User: My target is a non-specific lipid-transfer protein from flowering plants. Which site is the nanobody modelled against?

Target sequence: MARSAALFAILFAFAWSAAPYAEGAITCGAVDSKIGPCVSYVMGKGPLPAGCCSGIRSLNSMAKSTPDRQQACNCLKSAAAKLPGLKVPLAAGLPGKCGVSLPYSISTSINCATVH

Starting nanobody: EVQLLESGGGLVQPGGSLRLSCAASGRTDDIYAMGWFRQAPGKGREFVATIIWLLGRTYYGDSVKGRFTISRDNSKNTAYLQMNSLRAEDTAVYYCAALDKYRVTDIGGDDYAYWGQGTQVTVSS

Co-folded model of the target and the binder:
Amino acid sequence: MARSAALFAILFAFAWSAAPYAEGAITCGAVDSKIGPCVSYVMGKGPLPAGCCSGIRSLNSMAKSTPDRQQACNCLKSAAAKLPGLKVPLAAGLPGKCGVSLPYSISTSINCATVH
Amino acid sequence: EVQLLESGGGLVQPGGSLRLSCAASGRTDDIYAMGWFRQAPGKGREFVATIIWLLGRTYYGDSVKGRFTISRDNSKNTAYLQMNSLRAEDTAVYYCAALDKYRVTDIGGDDYAYWGQGTQVTVSS
Repeated sequence: MARSAALFAILFAFAWSAAPYAEGAITCGAVDSKIGPCVSYVMGKGPLPAGCCSGIRSLNSMAKSTPDRQQACNCLKSAAAKLPGLKVPLAAGLPGKCGVSLPYSISTSINCATVH
Repeated sequence: EVQLLESGGGLVQPGGSLRLSCAASGRTDDIYAMGWFRQAPGKGREFVATIIWLLGRTYYGDSVKGRFTISRDNSKNTAYLQMNSLRAEDTAVYYCAALDKYRVTDIGGDDYAYWGQGTQVTVSS
């Protein structure tokens, strides 16, 4: 029992060492890191870079629970409101262009409390 | 082609305060975020703080939360780091850094596109 518990604790500790990267609740800092490459595109200022789609895909995979998806939605809504040159059709079309299915539209008007 | 110029470093006693400034020039439209890193002798670079330029959102390293405040000028060309309750372990060269909007990485990582020359902060009796 004690030796088996210690071995599981060691393996669990390694999982926790990796888990801090995955355990991070969705924060707007994580969202900002993932969407940064999209900003010029959604403002109509440049082409869609590959980093944008990989960022959206990564954000989608990080948001595994309803609270995570609602928080990601709130971070995106707040970011969109801060971009006065935002082209809404370009932002709304991003999931489709990137082959990602999001449970919400990227916009300034979405009700994130309805996201599940 | 973004140039960053830090100022405001110096010698201060424990518990004291300093304010760092970082003025950006050149292609400042390329900036996604501006922030500070620090490096003590013989140690790796440590994330201190960053501000997402257009959004105004701020992020802090764990060792400085509650003591340091990052802000930006209305001009959008200058960031400030207010450092309060300074400790001996805050002694380091502080580098201003800027993330390029075309090559955004982890905002807490040290792969920023542009760097200043550094300013020394020394906390000593």

Model: The site is mostly helical, running from target Cys28 to Met43 and taking in nearby residues around Gly51 and Ala79. All structures and effects here come from comparing computed models, and none is measured. Numbering is sequential along each chain, and each mutant is compared with its parent, the best design so far.

User: Does D106Y hurt the nanobody's binding?

Model: Yes, it is predicted to hurt. Asp106, in CDR3, only grazes target Ser33, yet with tyrosine there the nanobody has no reliable placement. The ring may be too bulky, but so faint a contact explains little.

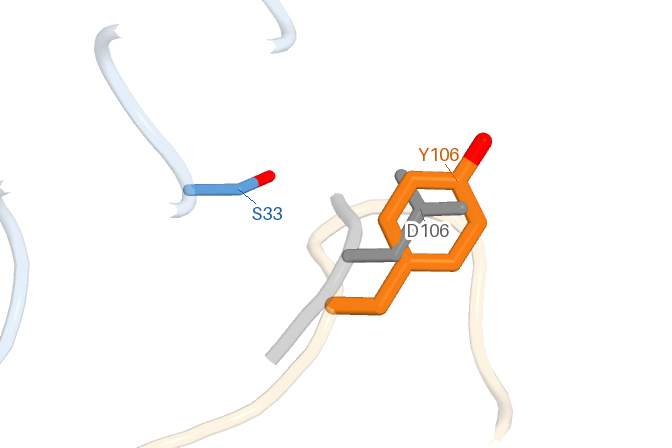
D106Y beside target Ser33, with the old side chain gray, the new one orange and the target blue. These views use one predicted model apiece and draw its polar contacts as dashes; only those that persist from model to model count as bonds in the text.

User: Judge the Y32F mutant: does binding drop?

Model: Yes, predicted binding drops sharply. Binder Tyr32, in CDR1, lies against target Gly36 and hydrogen-bonds to the backbone of target Asp32. Phenylalanine keeps the ring but lacks the hydroxyl, and the pose becomes uncertain, suggesting that this bond helps anchor the loop.

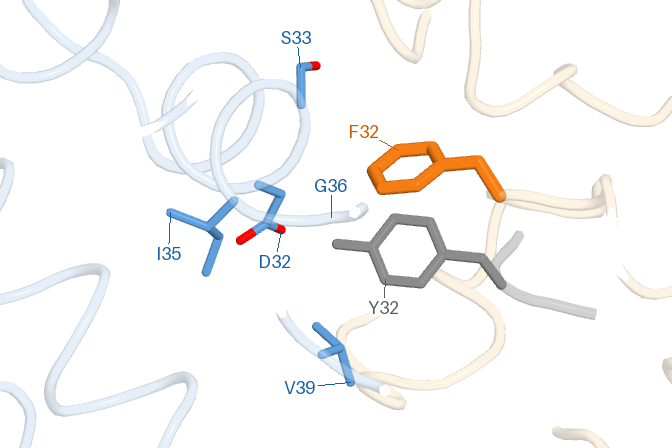
Y32F with target Asp32, Ser33, Gly36 and Val39.

User: Can Y59R be regarded as beneficial?

Model: No, it is predicted to be very detrimental. Tyr59, in CDR2, rests on target Cys28 and Gly29, hydrogen-bonding to their backbones and to Asp32. Arginine could in principle pair with that aspartate, but no dependable complex emerges, perhaps because a flexible chain cannot reproduce the ring's fit.

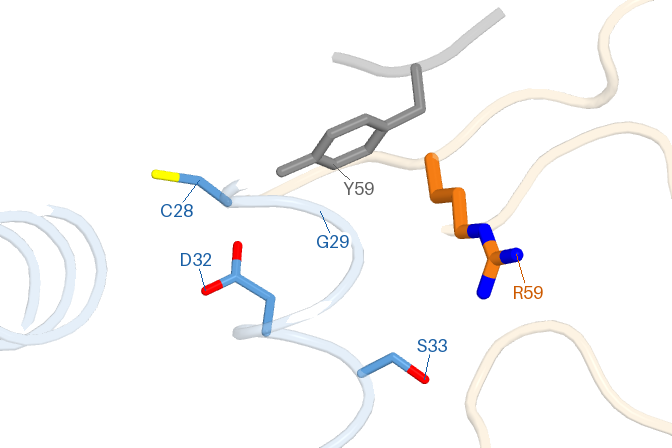
Y59R with target Cys28, Gly29, Asp32 and Ser33.

User: Does Y32P weaken binding?

Model: Yes, modelled binding weakens, and the placement is unsure. Proline offers neither the ring that covers target Gly36 nor a hydroxyl to reach the target backbone, and it may also bend CDR1.

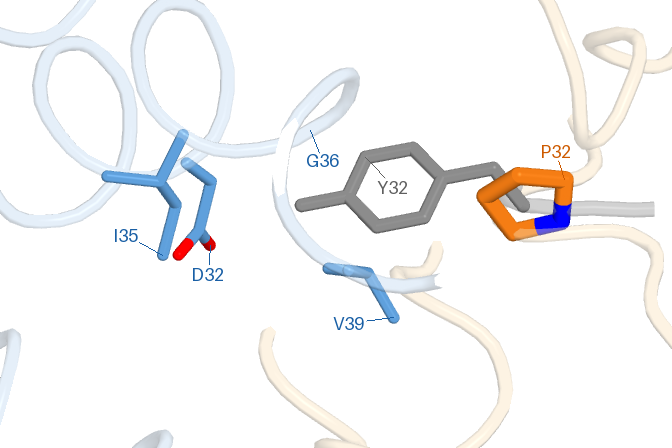
Y32P laid onto the parent's pose, near target Asp32 and Gly36.

User: Take I52R: does binding fall?

Model: Yes, it falls steeply in the prediction, with no settled pose. Ile52, in CDR2, sits against target Asp32, which already forms a salt bridge with binder Arg57. Another long, positive side chain probably crowds that arrangement.

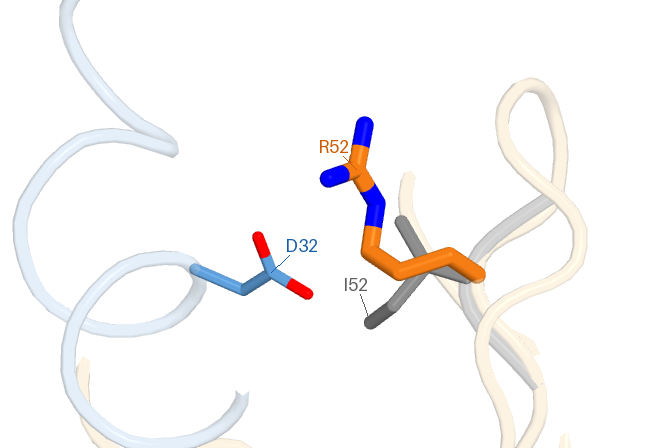
I52R laid onto the parent's pose, beside target Asp32.

User: Is I52V+Y59N good for engaging the target?

Model: No, it is expected to do great harm. Valine shortens the side chain touching target Asp32, while asparagine removes the ring over target Cys28 and Gly29. The mutant has no convincing pose, and the blame cannot be divided between the mutations.

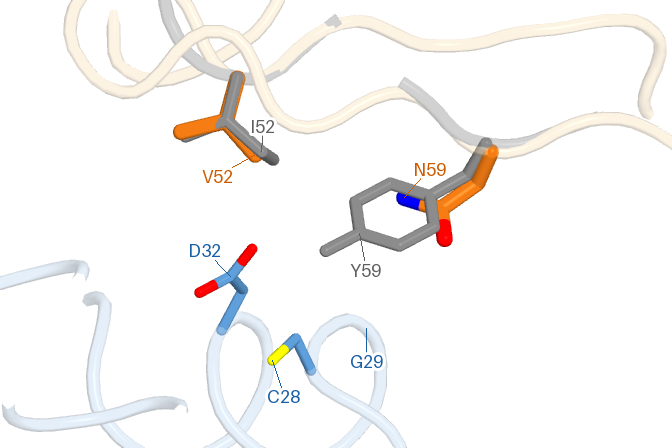
I52V+Y59N laid onto the parent's pose, with target Cys28, Gly29 and Asp32.

User: Does L55A hurt binding?

Model: Yes, predicted binding suffers badly. Leu55, in CDR2, nestles against target Ala79, Lys82 and Leu83, a largely nonpolar patch if the lysine's carbon chain is included. Alanine is probably too short to cover it, and the docking becomes unreliable.

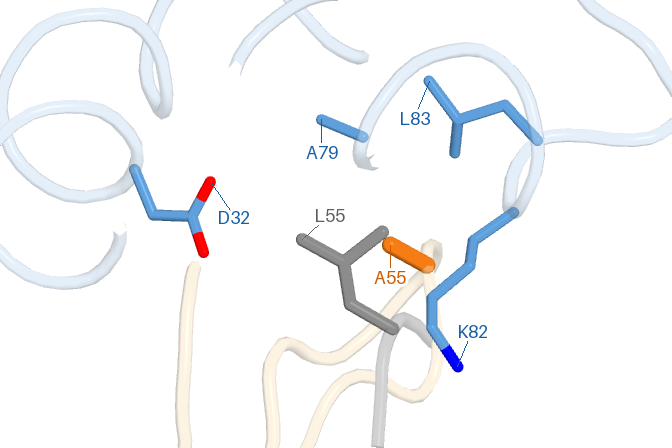
L55A with target Ala79, Lys82 and Leu83.

User: Judge V104A: does binding drop?

Model: No, it is predicted to climb. Val104, in CDR3, touches target Gly36 and Pro37, whereas alanine touches Lys34 and Pro37. Binder Tyr32 and Ile107 also gain contact with target Asp32, so the smaller side chain may let the loops settle closer to the helix. This mutant becomes the parent.

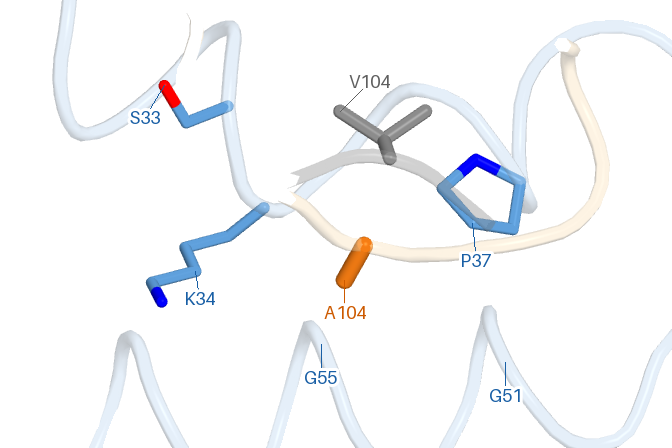
V104A with the old binder laid onto the new pose, near target Ser33, Lys34 and Pro37.

User: Can Y102S be counted as helpful?

Model: No, it is computed to be strongly detrimental, leaving the pose in doubt. Tyr102, in CDR3, only brushes target Pro37 and Gly51, so its contacts do not explain the loss. The ring might support the loop's shape.

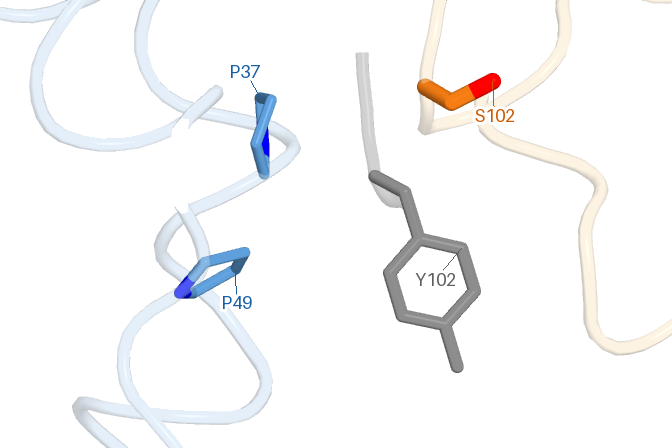
Y102S with target Pro37 and Pro49.

User: Does T105G+D106N hurt binding?

Model: No, it is predicted to help greatly. Binder Thr105 has a backbone hydrogen bond to target Ser33, which Asp106 just skims; their replacements only lightly touch Ser33 and Lys34. Elsewhere, binder Tyr32 leaves target Asp32, bonds to the Ser33 backbone and meets Pro37, while binder Leu54 moves from target Leu83 to Val39.

Glycine's flexibility or the loss of a negative charge may permit this shift, but neither mutation is tested alone. Both are carried forward with V104A.

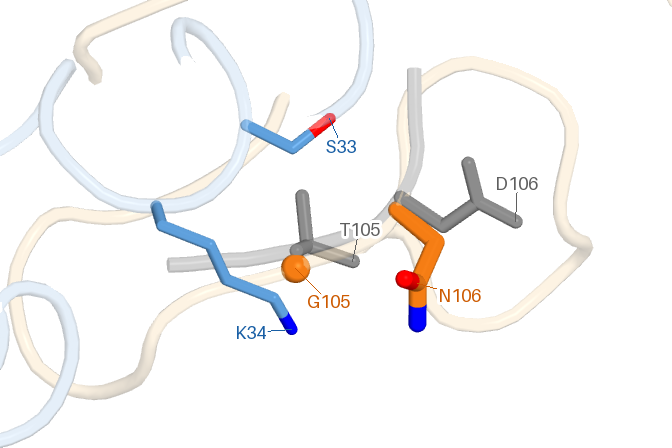
T105G+D106N with target Ser33 and Lys34.

User: Consider Y32G: does binding decline?

Model: Yes, modelled binding plunges. In this parent, binder Tyr32 bonds to the target's Ser33 backbone and lies across Gly36 and Pro37. Glycine has no side chain for either job, which likely explains why no clear pose remains.

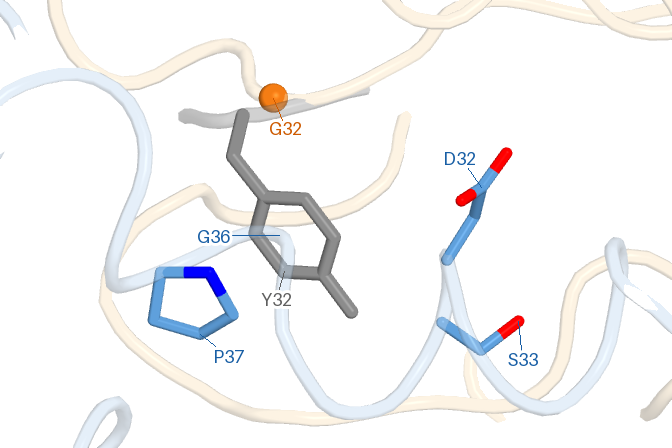
Y32G with target Asp32, Ser33, Gly36 and Pro37.

User: Is Y32S+R57L beneficial?

Model: No, it is predicted to be highly damaging, with no trustworthy placement. Arg57, in CDR2, forms the salt bridge to target Asp32, hydrogen-bonds to Ser78 and the Cys75 backbone, and leans on Ala79 and Lys82. Leucine cannot make those polar links. Serine also removes the binder's Tyr32 ring, so either mutation could be responsible.

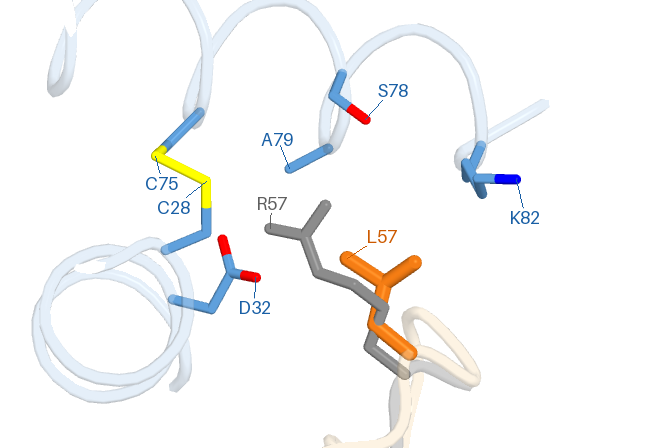
R57L with target Asp32, Cys75, Ser78, Ala79 and Lys82.

User: Does L55I+Y59F impair binding?

Model: Yes, severely in the prediction, and the pose is uncertain. Isoleucine branches closer to the backbone than leucine and may fit target Ala79, Lys82 and Leu83 less well. Phenylalanine lacks the hydroxyl that links binder Tyr59 to target Asp32 and the Cys28 backbone. Their separate costs are unknown.

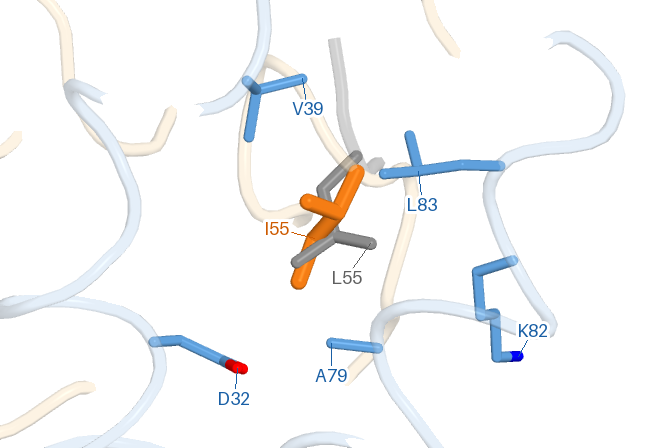
L55I with target Val39, Ala79, Lys82 and Leu83.

User: Judge the G108F mutant: does binding drop?

Model: No, predicted binding rises. Gly108, in CDR3, makes no lasting contact, whereas phenylalanine reaches target Gly29. A glycine leaves the helix backbone exposed, plausibly offering the ring a flat seat. Binder Tyr32 also gains packing against target Ser33, and binder Leu54 against target Met43. G108F joins the parent.

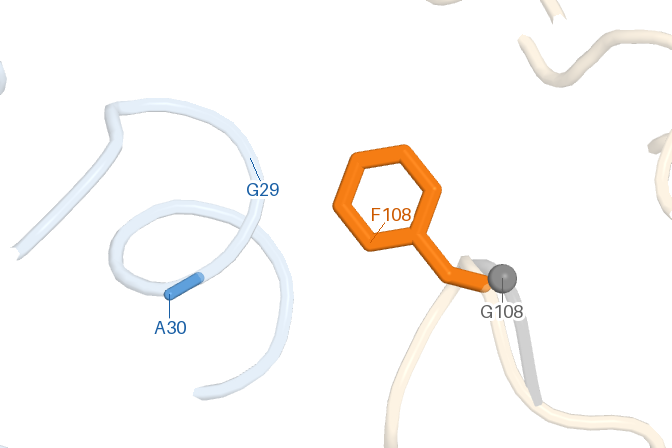
G108F with target Gly29 and Ala30.

User: Can K101I+N106E be regarded as beneficial?

Model: No, it is expected to be detrimental. Lys101, in CDR3, contacts target Pro37 and Pro49, hydrogen-bonds to Ser40 and pairs its backbone with that of Gly51. Isoleucine simply rests against target Val39 and Ser40. Binder residue 106 hardly meets target Ser33 either way.

Binder Tyr32 also slips from target Ser33 and Pro37 to Val39 and the Asp32 backbone, and binder Leu54 regains target Leu83, partly reversing the earlier shift. The lost hydrogen bonds or the added negative charge could be the cause.

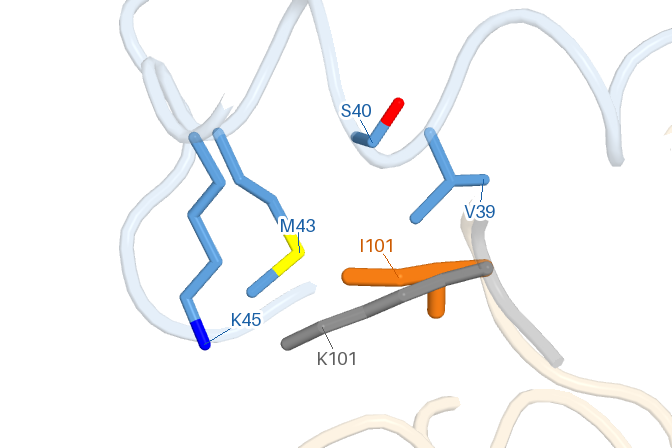
K101I with the old binder laid onto the new pose, near target Val39, Ser40, Met43 and Lys45.

User: Does Y59R hurt binding in the current parent?

Model: Yes, predicted binding is again far worse. Binder Arg59 does form a salt bridge with target Asp32, but the tyrosine's packing and its bond to the target's Cys28 backbone disappear. Hydrogen bonds from binder Arg57 to target Cys75 and from binder Gly105 to target Lys34 go too. Matching charge apparently cannot replace that fit.

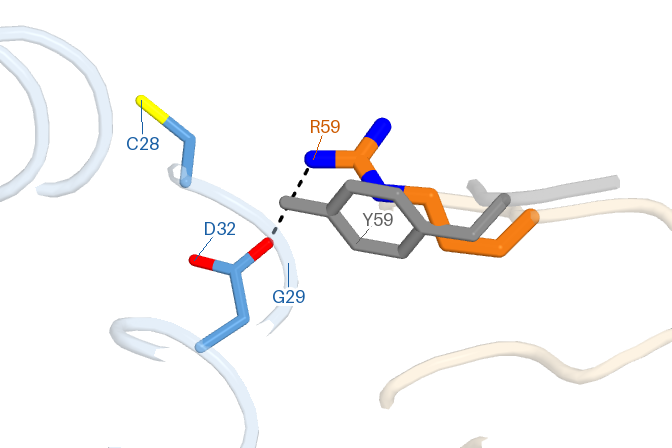
Y59R with target Cys28, Gly29 and Asp32.

User: Which design is best overall?

Model: It is V104A+T105G+D106N+G108F, which has a confidently modelled interface and is predicted to bind far better than the start.

Final sequence: EVQLLESGGGLVQPGGSLRLSCAASGRTDDIYAMGWFRQAPGKGREFVATIIWLLGRTYYGDSVKGRFTISRDNSKNTAYLQMNSLRAEDTAVYYCAALDKYRAGNIFGDDYAYWGQGTQVTVSS

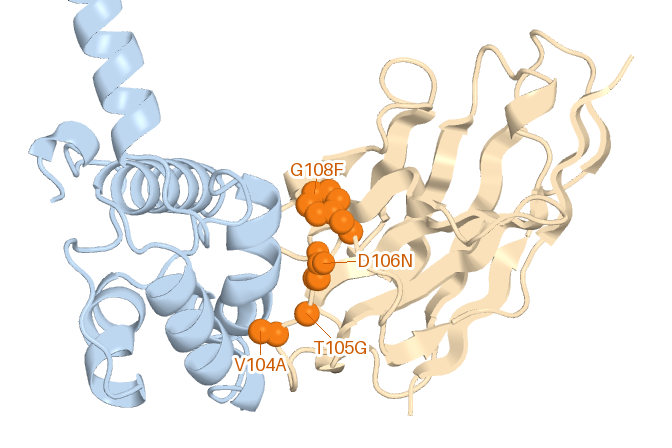
The final complex, with the target pale blue, the binder pale orange and side chains that differ from the start as orange spheres.

User: What does this target want from a binder?

Model: The predictions favor rings laid over the helix's glycines and a polar network around target Asp32. On the binder, that means tyrosines at 32 and 59, supplying both packing and hydrogen bonds, with Ile52 and Arg57 beside the aspartate, although Arg57 is never changed alone. Binder Leu54 and Leu55 cover the nonpolar surface around target Val39, Met43 and Leu83.

In CDR3, they favor a small alanine at 104, glycine at 105 together with neutral asparagine at 106, and phenylalanine at 108. Lys101 and Ile107 contribute packing and hydrogen bonds, and Tyr102 is best kept despite its faint contacts.

They disfavor arginine at binder 52 or 59, trimming Leu55, tyrosine at 106 and every replacement tried for Tyr32, even the loss of its hydroxyl alone.